Designing a nanobody against a Deinococcus amino acid ABC transporter substrate-binding protein

The target is the amino acid ABC transporter substrate-binding protein from Deinococcus: MLRFRIHLAHLALLGSIIGLASPVQAAGLANIQGKGQFKLAFSTAQPPLINQNGAAFEGFATELLSIIGKQMKVSTITWRKVGTPEALMQGLRSGNYDAVIDSQLPQPLSDVTLSKPLACTGGVILARPGGPTYDNELKGKRVAVVTGSSYFYYVRNLPFEKQVNVFNDDDQALLAFLTGKMDALVMDRYAALKMFKAAGAKVIQVSPLLWSQDITLVMNRSSGTELSANNEVLGPVNIALKKMLADGSYTALSKKYFGQDVRCVL

The starting nanobody, numbered sequentially like the target, is: QVQLVEYGGGSVQAGGYLRLSCVASGSTSGIGAMGWYRQAPGKERELVASITGGGTTDYADSVKGRFTISRDNAKNTVYLQMNSLKPEDTAVYYCAAWTIYSPEPDYWGQGTQVTVSS

Computed backbone of the complex, before any changes:
């Protein structure tokens, strides 16, 4: 049957491609400068941090990395959205893109090098003005959390009496809070800041971080004991970030997207 | 991975004081609390003090009023000020860290010896 001649040609090409499946090294700086590309990917849409809207990629992370890329003389940055955090990491290991950024990476991360944190999220308390600001002020309070979230475990593990109420999503938890059924809502910082921007300081307040969750740029490790300072790409990323933190441009960009500075305090 | 390194252990006479510190390094993302355990010879390891990222402290009854835990979030460092030390405070002191997912510590330091002589 002559119907399989295409498969034989693809088999020969696959044999050649097998040689190209060697372990992938981290991209070098020279490769992404000039006429090269810096190929970035994420999986978890999390506005205002990062999102795909049709053909466009938008958010704090995209603009931040554009500014950092210009400081590093990177001419082209491209973005992809991948379906899951697991597929995102598999594509990184396979060399489908140079680096990833995501708020929900699978743990543990192995065989990678991380930038300094570009931003931080984590748990915060959303309350009415004059309400709880510190987690010890949750004592005796009615506290809303969303099901399956790490915020539930944090609140449950606090060593004092409180009434924990679990909701299916942020909107249901927020509704219970706004209608006076809950005294506080423990939730993601970025979601809380979005609600603060919409509702205003007369209606809600957002606490400092209860804990930090770093948002980093993640690349394949180029050597066994590589630190980000010694990485050809991440070292310059860290330097550019430090400059932006010092000269006020980070704060300005952060306020544009979040209404406040989201740098990692820690 | 998080590495915890203790400092400040040593020998002191009863009634004296010591200050322990624990520096966390590596990826400290998702750490919700840090604290101190101790293990005296022939005894089980026991929680001495803990502090959450939000500042809530908790103490073993045996140390309340004598020990104070504090945290410097900018330095990823937790301190244990130990005052009015007694011979029964003699132990190896371990720094510990909890992720926000676990009721038990996920990370441990190597420990530092505290010896209180009478």
């Amino acid at each position: 049957m002559l119907r399989f001649r295409i498969h034989l040609a693809h088999l020969a090409l696959l044999g050649s491609i097998i040689g190209l499946a060697s372990p992938v090294q981290a991209a070098g700086l020279a490769n992404i400068q000039g006429k090269g590309q810096f190929k970035l990917a994420f999986s978890t849409a999390q506005p205002p941090l990062i999102n795909q809207n049709g053909a466009a990629f938008e958010g704090f992370a995209t603009e931040l990395l554009s500014i950092i890329g210009k400081q590093m003389k990177v001419s082209t940055i491209t973005w992809r959205k991948v379906g899951t955090p697991e597929a995102l990491m598999q594509g990184l290991r396979s060399g489908n893109y140079d680096a990833v950024i995501d708020s929900q990476l699978p743990q543990p991360l192995s065989d990678v090098t991380l930038s300094k944190p570009l931003a931080c999220t984590g748990g915060v308390i959303l309350a009415r003005p004059g309400g709880p600001t510190y987690d010890n002020e949750l004592k005796g309070k009615r506290v809303a959390v969303v099901t399956g979230s790490s915020y539930f475990y944090y609140v449950r593990n606090l060593p004092f009496e409180k009434q924990v109420n679990v909701f299916n999503d942020d909107d249901q938890a927020l509704l219970a809070f706004l209608t006076g059924k809950m005294d506080a809502l423990v939730m993601d910082r970025y979601a809380a800041l979005k609600m603060f921007k919409a509702a205003g300081a007369k209606v809600i307040q957002v606490s400092p971080l209860l804990w930090s969750q770093d948002i980093t740029l993640v690349m394949n490790r180029s050597s066994g004991t590589e630190l980000s300072a010694n990485n050809e790409v991440l070292g310059p990323v860290n330097i550019a970030l430090k400059k932006m933190l010092a000269d006020g441009s980070y704060t300005a960009l952060s306020k544009k997207y979040f209404g406040q500075d989201v740098r990692c305090v820690l | 991975q998080v590495q915890l390194v203790e400092y400040g252990g040593g020998s002191v006479q009863a009634g004296g004081y010591l200050r322990l510190s624990c520096v966390a390094s590596g990826s400290t993302s998702g750490i919700g609390a840090m604290g101190w355990y101790r293990q005296a010879p022939g005894k089980e390891r026991e929680l001495v003090a803990s502090i959450t990222g939000g500042g809530t402290t908790d103490y073993a009854d045996s140390v309340k009023g004598r020990f104070t835990i504090s945290r410097d979030n900018a330095k990823n460092t937790v301190y244990l000020q130990m005052n009015s030390l007694k011979p029964e405070d003699t132990a190896v002191y371990y720094c510990a860290a909890w992720t926000i997912y676990s009721p038990e510590p996920d990370y441990w330091g190597q420990g530092t010896q505290v010896t209180v002589s009478s």

All structures and binding effects described here are computed, and none has been measured.

The first variant changes the nanobody in three places: S to T at position 29 and G to T at position 30, both in CDR1, and D to N at position 58 in CDR2. It is predicted to bind far worse than its parent, the starting design. In the parent, S29 hydrogen-bonds to the backbone of target D214, G30 makes a backbone-to-backbone hydrogen bond with target S212, and D58 rests against target P159. The variant cannot be placed reliably on the target. A branched side chain at position 30 may disturb the close approach of the backbones, though any of the substitutions could be responsible.

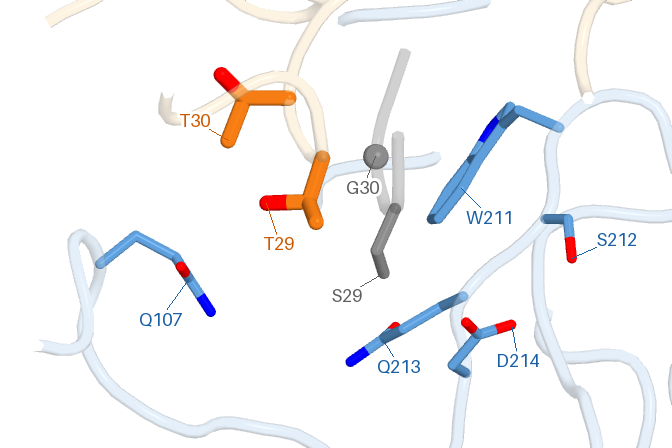
Nanobody substitutions S29T and G30T near target S212, Q213 and D214, with old side chains in gray, new ones in orange and target residues in blue. Each close-up shows one of several predicted models, with close polar atoms joined by dashes; the text goes by what most predictions agree on, which may be fewer bonds.

The next variant combines S to N at position 29, I to L at position 31 and G to D at position 55, and is expected to reduce affinity. In the parent, I31 only grazes target W211, and G55 grazes target D135. The variant's binding geometry is uncertain. An aspartate at position 55 might be repelled by D135, or the asparagine might fit poorly where S29 meets target D214. The starting design remains the parent.

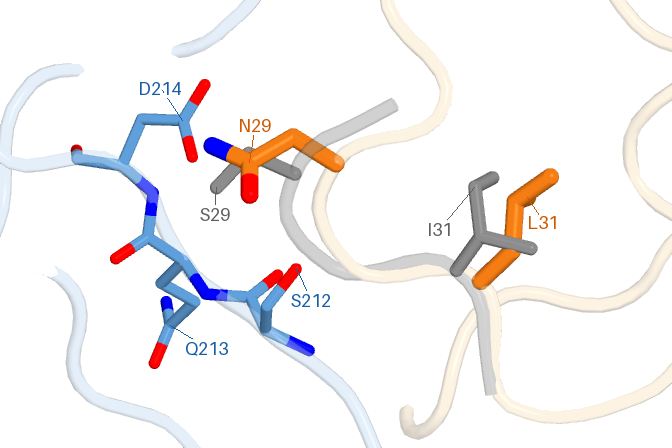
S29N and I31L beside target S212, Q213 and D214.

Changing G to E at position 54 in CDR2, along with I to L at position 100 and P to Y at position 103 in CDR3, is predicted to destabilize the complex severely. The parent uses the G54 backbone to hydrogen-bond with target Y154, sets I100 against target S150 and W211, and brings P103 just within reach of target N157. No dependable model of the new complex emerges. Putting a negative charge near target D135 is one plausible cost, but charge, branching and loop flexibility all change together here.

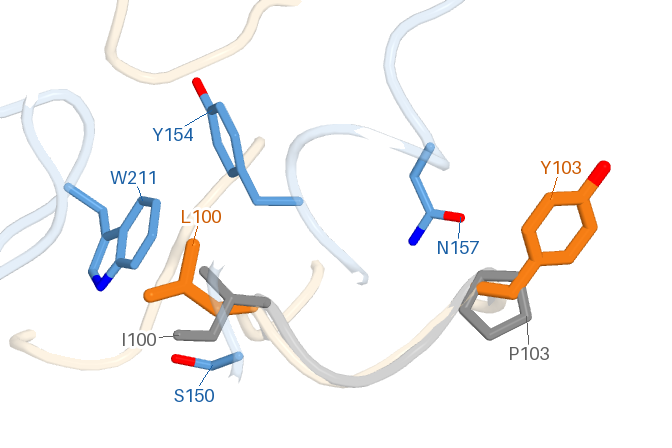
I100L and P103Y, with the variant laid onto the parent's pose, near target S150, Y154, N157 and W211.

A single substitution, G to F at position 53, is predicted to be harmful. This CDR2 glycine makes glancing contact with target Y154, L209 and L210. Such neighbors might seem to invite an aromatic ring, yet the variant finds no well-defined way to bind. There may be too little room, or the loop may need a backbone conformation that glycine adopts more easily.

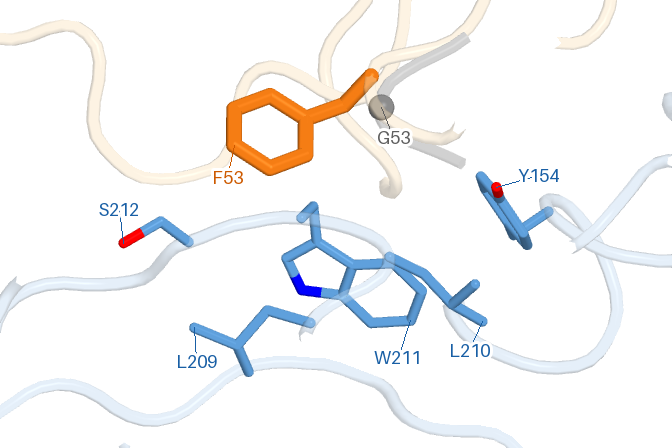
G53F among target Y154, L209, L210 and W211.

With T to V at position 28, G to A at position 30 and I to L at position 100, the nanobody is predicted to bind much worse. T28 has no lasting contact with the target, whereas G30 pairs with the target S212 backbone and I100 lies against target S150 and W211. Again the new placement is uncertain. Both the loss of G30 and the leucine at position 100 have now appeared in two strongly unfavorable variants, which casts suspicion on them without isolating either.

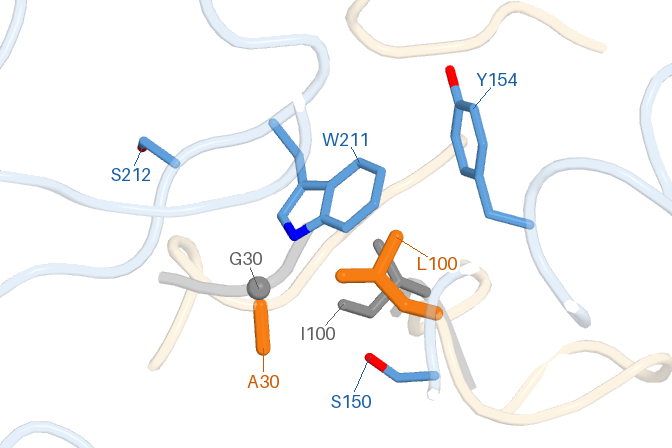
I100L and G30A near target S150, Y154, W211 and S212.

G to Q at position 54, made alone, is expected to enhance affinity. The glycine offered a backbone hydrogen bond to target Y154. In its place, glutamine lies along target Y134, D135 and L210 and hydrogen-bonds to the backbones of D135 and L209. A long, neutral side chain with an amide tip seems well suited to a site that offers both packing surface and backbone polar groups. The nanobody's framework residue N73 loses its contact with target L266, apparently an affordable loss. This variant becomes the parent.

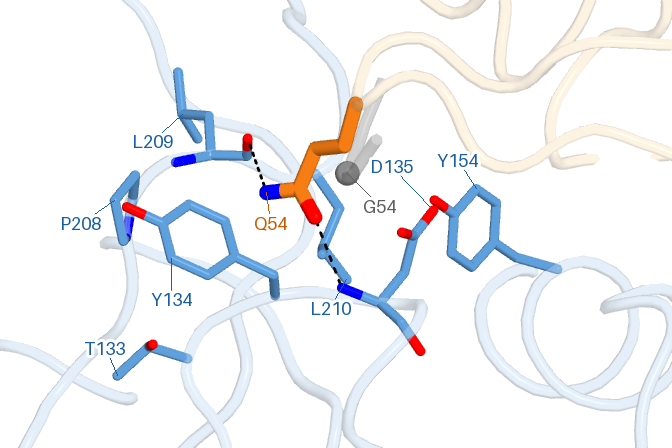
G54Q beside target Y134, D135, L209 and L210.

On this new parent, T to Y at position 56 is predicted to be very harmful. T56, in CDR2, hydrogen-bonds to target D135 and nestles against target P159. With tyrosine, the complex can no longer be modelled with confidence. Both residues carry a hydroxyl, but tyrosine holds it much farther from the backbone, probably too far to reproduce the threonine's bond.

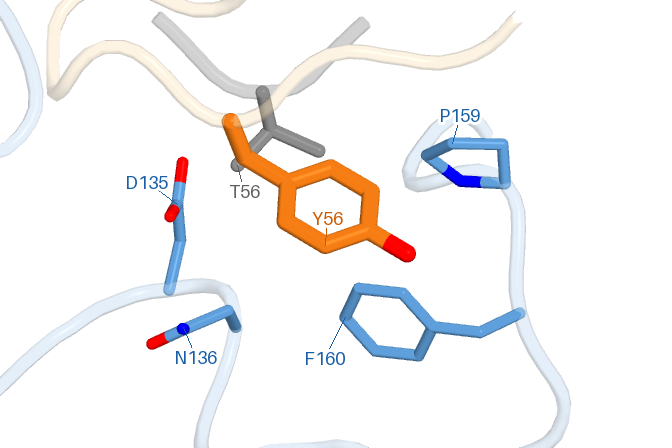
T56Y near target D135, N136, P159 and F160.

Replacing G with Y at position 32 in CDR1 is predicted to stabilize the complex. The glycine only brushed target Y154 and W211. The tyrosine now fits against both aromatic side chains and hydrogen-bonds to target N157, which suggests that it fills space the glycine left empty. CDR3 adjusts too: I100 gains a backbone hydrogen bond to target S150 and contact with target Q213, while Y101 shifts from target S150 to Q107. Y32 is carried forward with Q54 in the new parent.

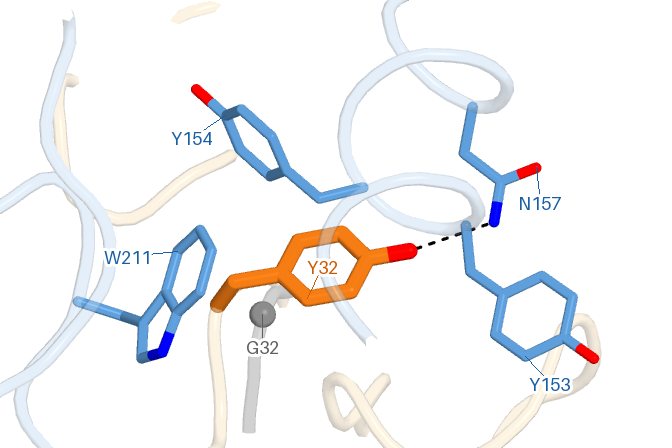
G32Y among target Y153, Y154, N157 and W211.

Next door, A to V at position 33 is expected to reduce affinity sharply. Neither residue makes persistent contact with the target. However, nanobody Y32 loses its hydrogen bond to target N157, while nanobody Q1 picks up a contact with target P108. The effect is presumably indirect, with the larger side chain displacing the loop that presents Y32, although these contact changes hardly account for its size.

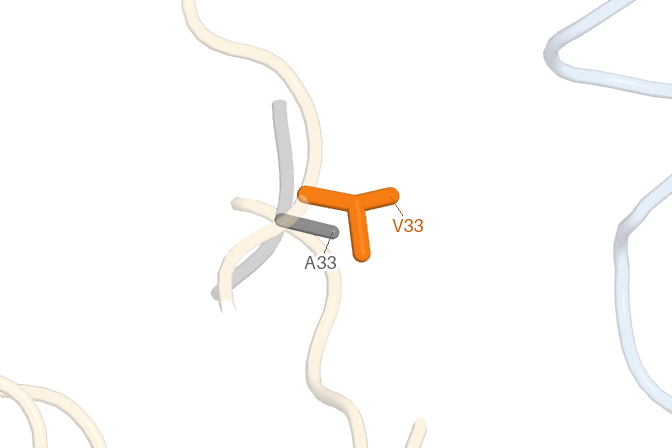
A33V, with no target residue close enough to be drawn.

The variant with I to M at position 31, I to V at position 100 and Y to K at position 101 is predicted to bind worse. M31 skims target W211 much as isoleucine did. V100 keeps the contacts with target S150 and W211 but loses both Q213 and the backbone hydrogen bond to S150. K101 gives up target Q107 and only just reaches Y153, and nanobody S29 no longer packs against target D214. The thinner CDR3 interface may explain the result, and the parent is kept.

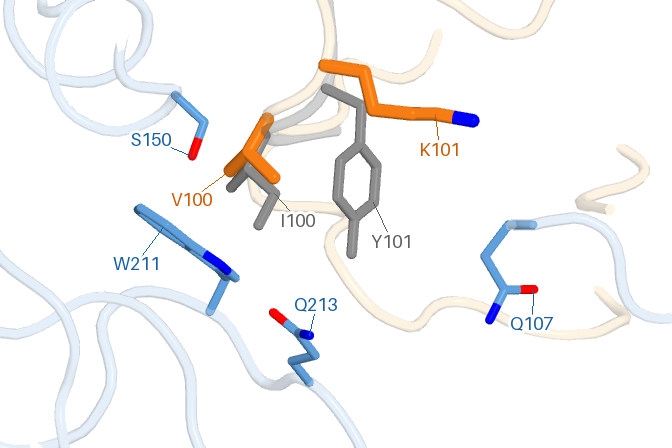
I100V and Y101K near target Q107, S150, W211 and Q213.

Combining Y to W at position 32, Q to L at position 54 and I to V at position 100 is predicted to destabilize the complex. W32 covers target Y154, N157 and W211 but lacks the hydrogen bond to N157. L54 retains contact with target Y134 and D135, but loses L210 and cannot make the amide's bond to the D135 backbone. V100 again loses target Q213 and the bond to S150. Each substitution preserves some packing while giving up a hydrogen bond, so the cost could be shared.

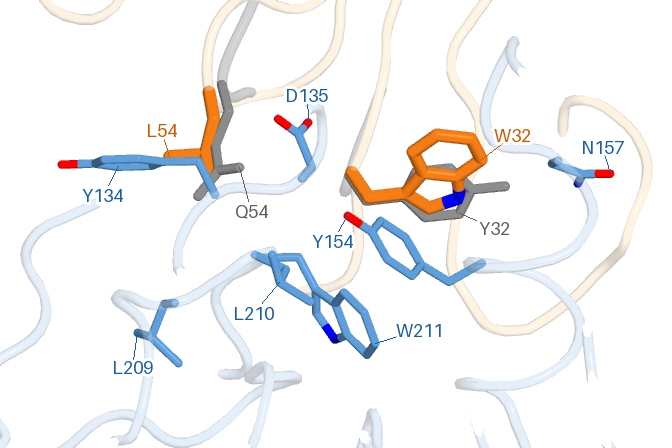
Q54L and Y32W near target Y134, D135, Y154, N157, L210 and W211.

Q to R at position 54 is expected to reduce affinity. One might anticipate a salt bridge with target D135, but none forms in the model. Arginine lies against target D135 and L210, having lost the contact with Y134 and the bond to the D135 backbone. A new hydrogen bond from nanobody T56 to the target N136 backbone does not make up the difference. The site appears to reward glutamine's fit more than a complementary charge.

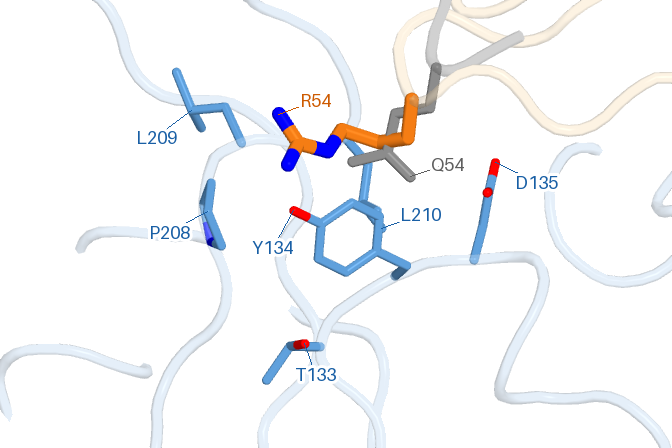
Q54R beside target Y134, D135, L209 and L210.

With I to K at position 100, the nanobody is predicted to bind far worse. The isoleucine engaged target S150, W211 and Q213, whereas the lysine holds on to nothing on the target. The damage spreads: nanobody Y32 loses its bond to target N157, and nanobody Y101 leaves target Q107. Burying a charge against a tryptophan in place of a hydrophobic group is likely costly, and this single substitution points to position 100 as an anchor.

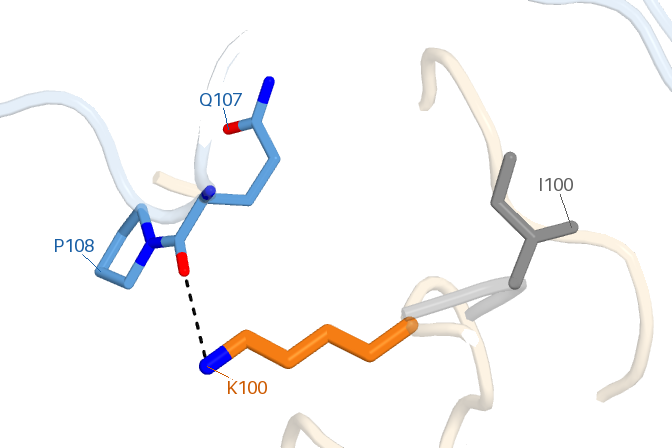
I100K, with the parent laid onto the variant's pose, near target Q107 and P108.

Making Y to M at position 32, D to T at position 58 and S to R at position 102 is predicted to be harmless overall, with binding about the same. M32 keeps the packing against target Y154 and W211 without the bond to N157, and T58 still meets target P159. R102 loses the serine's faint contact with target Y153, while nanobody T52 gains contact with target Y154. Filling the space at position 32 may matter more than the hydrogen bond, unless the substitutions offset one another. The parent stays.

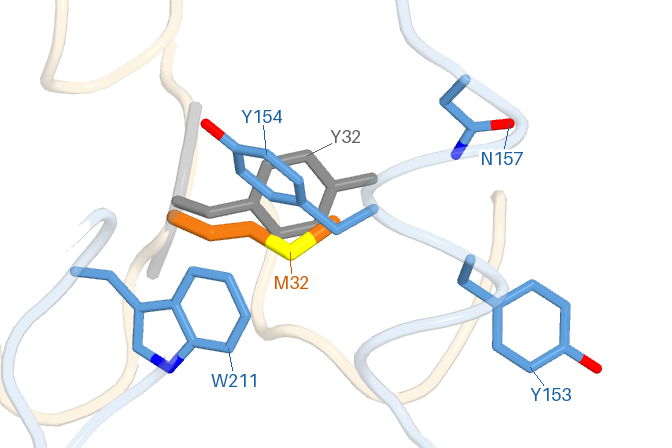
Y32M among target Y153, Y154, N157 and W211.

P to R at position 103 is predicted to be harmful. Both proline and arginine rest against target Y153, so the contacts do not explain the difference. One possibility is that a positive charge is unwelcome so near target R156.

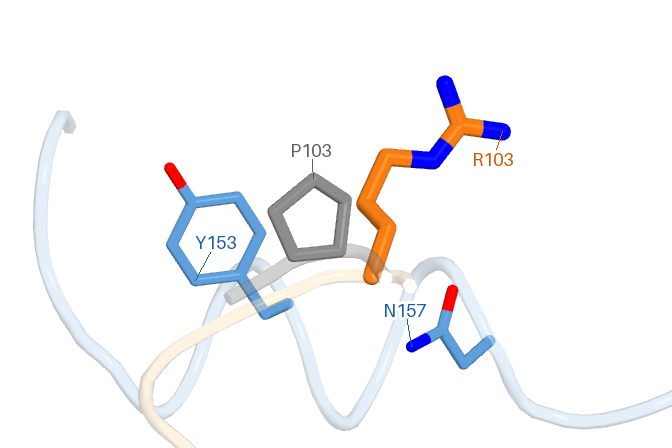
P103R beside target Y153 and N157.

Substituting T with I at position 56 is predicted to destabilize the complex greatly. Isoleucine touches target D135, N136 and P159, but has no hydroxyl to donate a hydrogen bond to D135. Leaving a carboxylate against a nonpolar group probably costs more than the added packing returns. Together with the tyrosine result, this argues for a short polar side chain here.

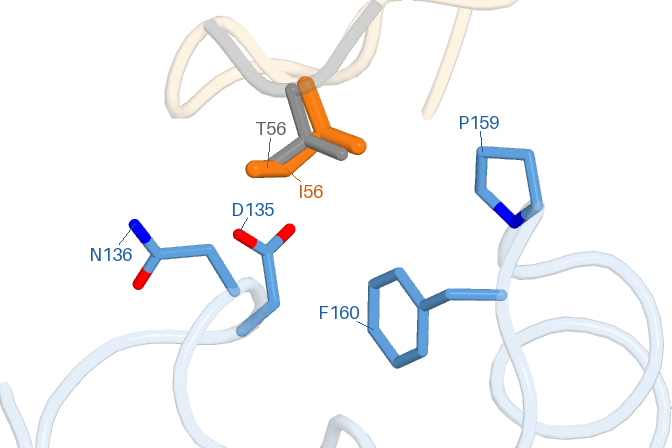
T56I near target D135, N136, P159 and F160.

The variant with I to F at position 31, Y to G at position 101 and P to D at position 103 is predicted to bind better. F31 still only grazes target W211. G101 gives up target Q107 and sits lightly by S149, S150 and Y153, and nanobody I100 loses its backbone bond to target S150. D103 keeps the contact with target Y153 while adding a salt bridge to R156 and a hydrogen bond to N157. The aspartate is the likeliest source of the gain, consistent with the poor showing of arginine there, but it is not tested alone. All three substitutions are kept.

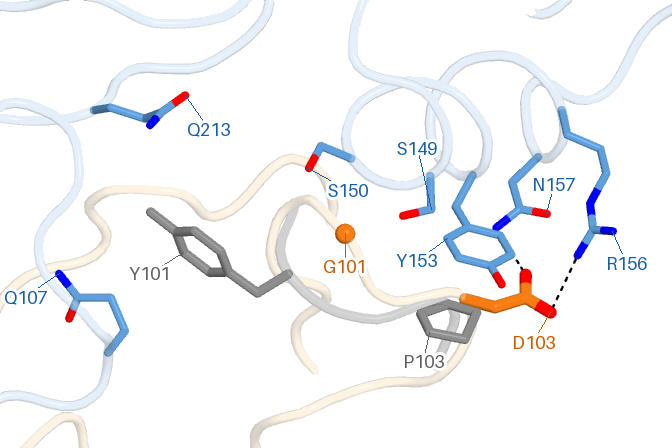
P103D and Y101G near target S149, S150, Y153, R156 and N157.

This variant is the best design overall. It carries F31, Y32, Q54, G101 and D103, has a confidently modelled interface, and is predicted to bind far better than the starting nanobody: QVQLVEYGGGSVQAGGYLRLSCVASGSTSGFYAMGWYRQAPGKERELVASITGQGTTDYADSVKGRFTISRDNAKNTVYLQMNSLKPEDTAVYYCAAWTIGSDEPDYWGQGTQVTVSS

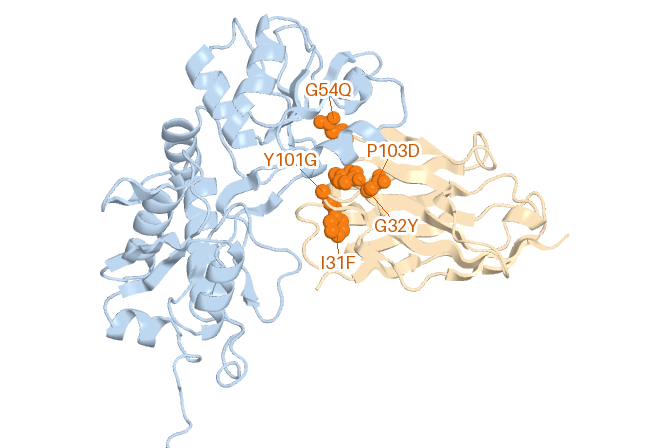
The whole final complex, with the target in pale blue, the nanobody in pale orange and side chains that differ from the start as orange spheres.

For this target, the predictions favor a binder that covers its aromatic patch at Y154 and W211. That calls for a large side chain at nanobody position 32, with tyrosine best supported and methionine apparently tolerated, and for isoleucine at position 100. Around target D135, they favor neutral hydrogen-bonding side chains: threonines at nanobody positions 52 and 56, and a glutamine at 54 that reaches the target backbone. Near target R156 and N157, they favor an aspartate at position 103, although that evidence comes from a combined variant. Nanobody S29 and G30, which bond to the target strand at D214 and S212, are best left in place.

The predictions argue against enlarging nanobody G53 or A33, putting a bulky or nonpolar residue at position 56, and introducing a positive charge at positions 54, 100 or 103.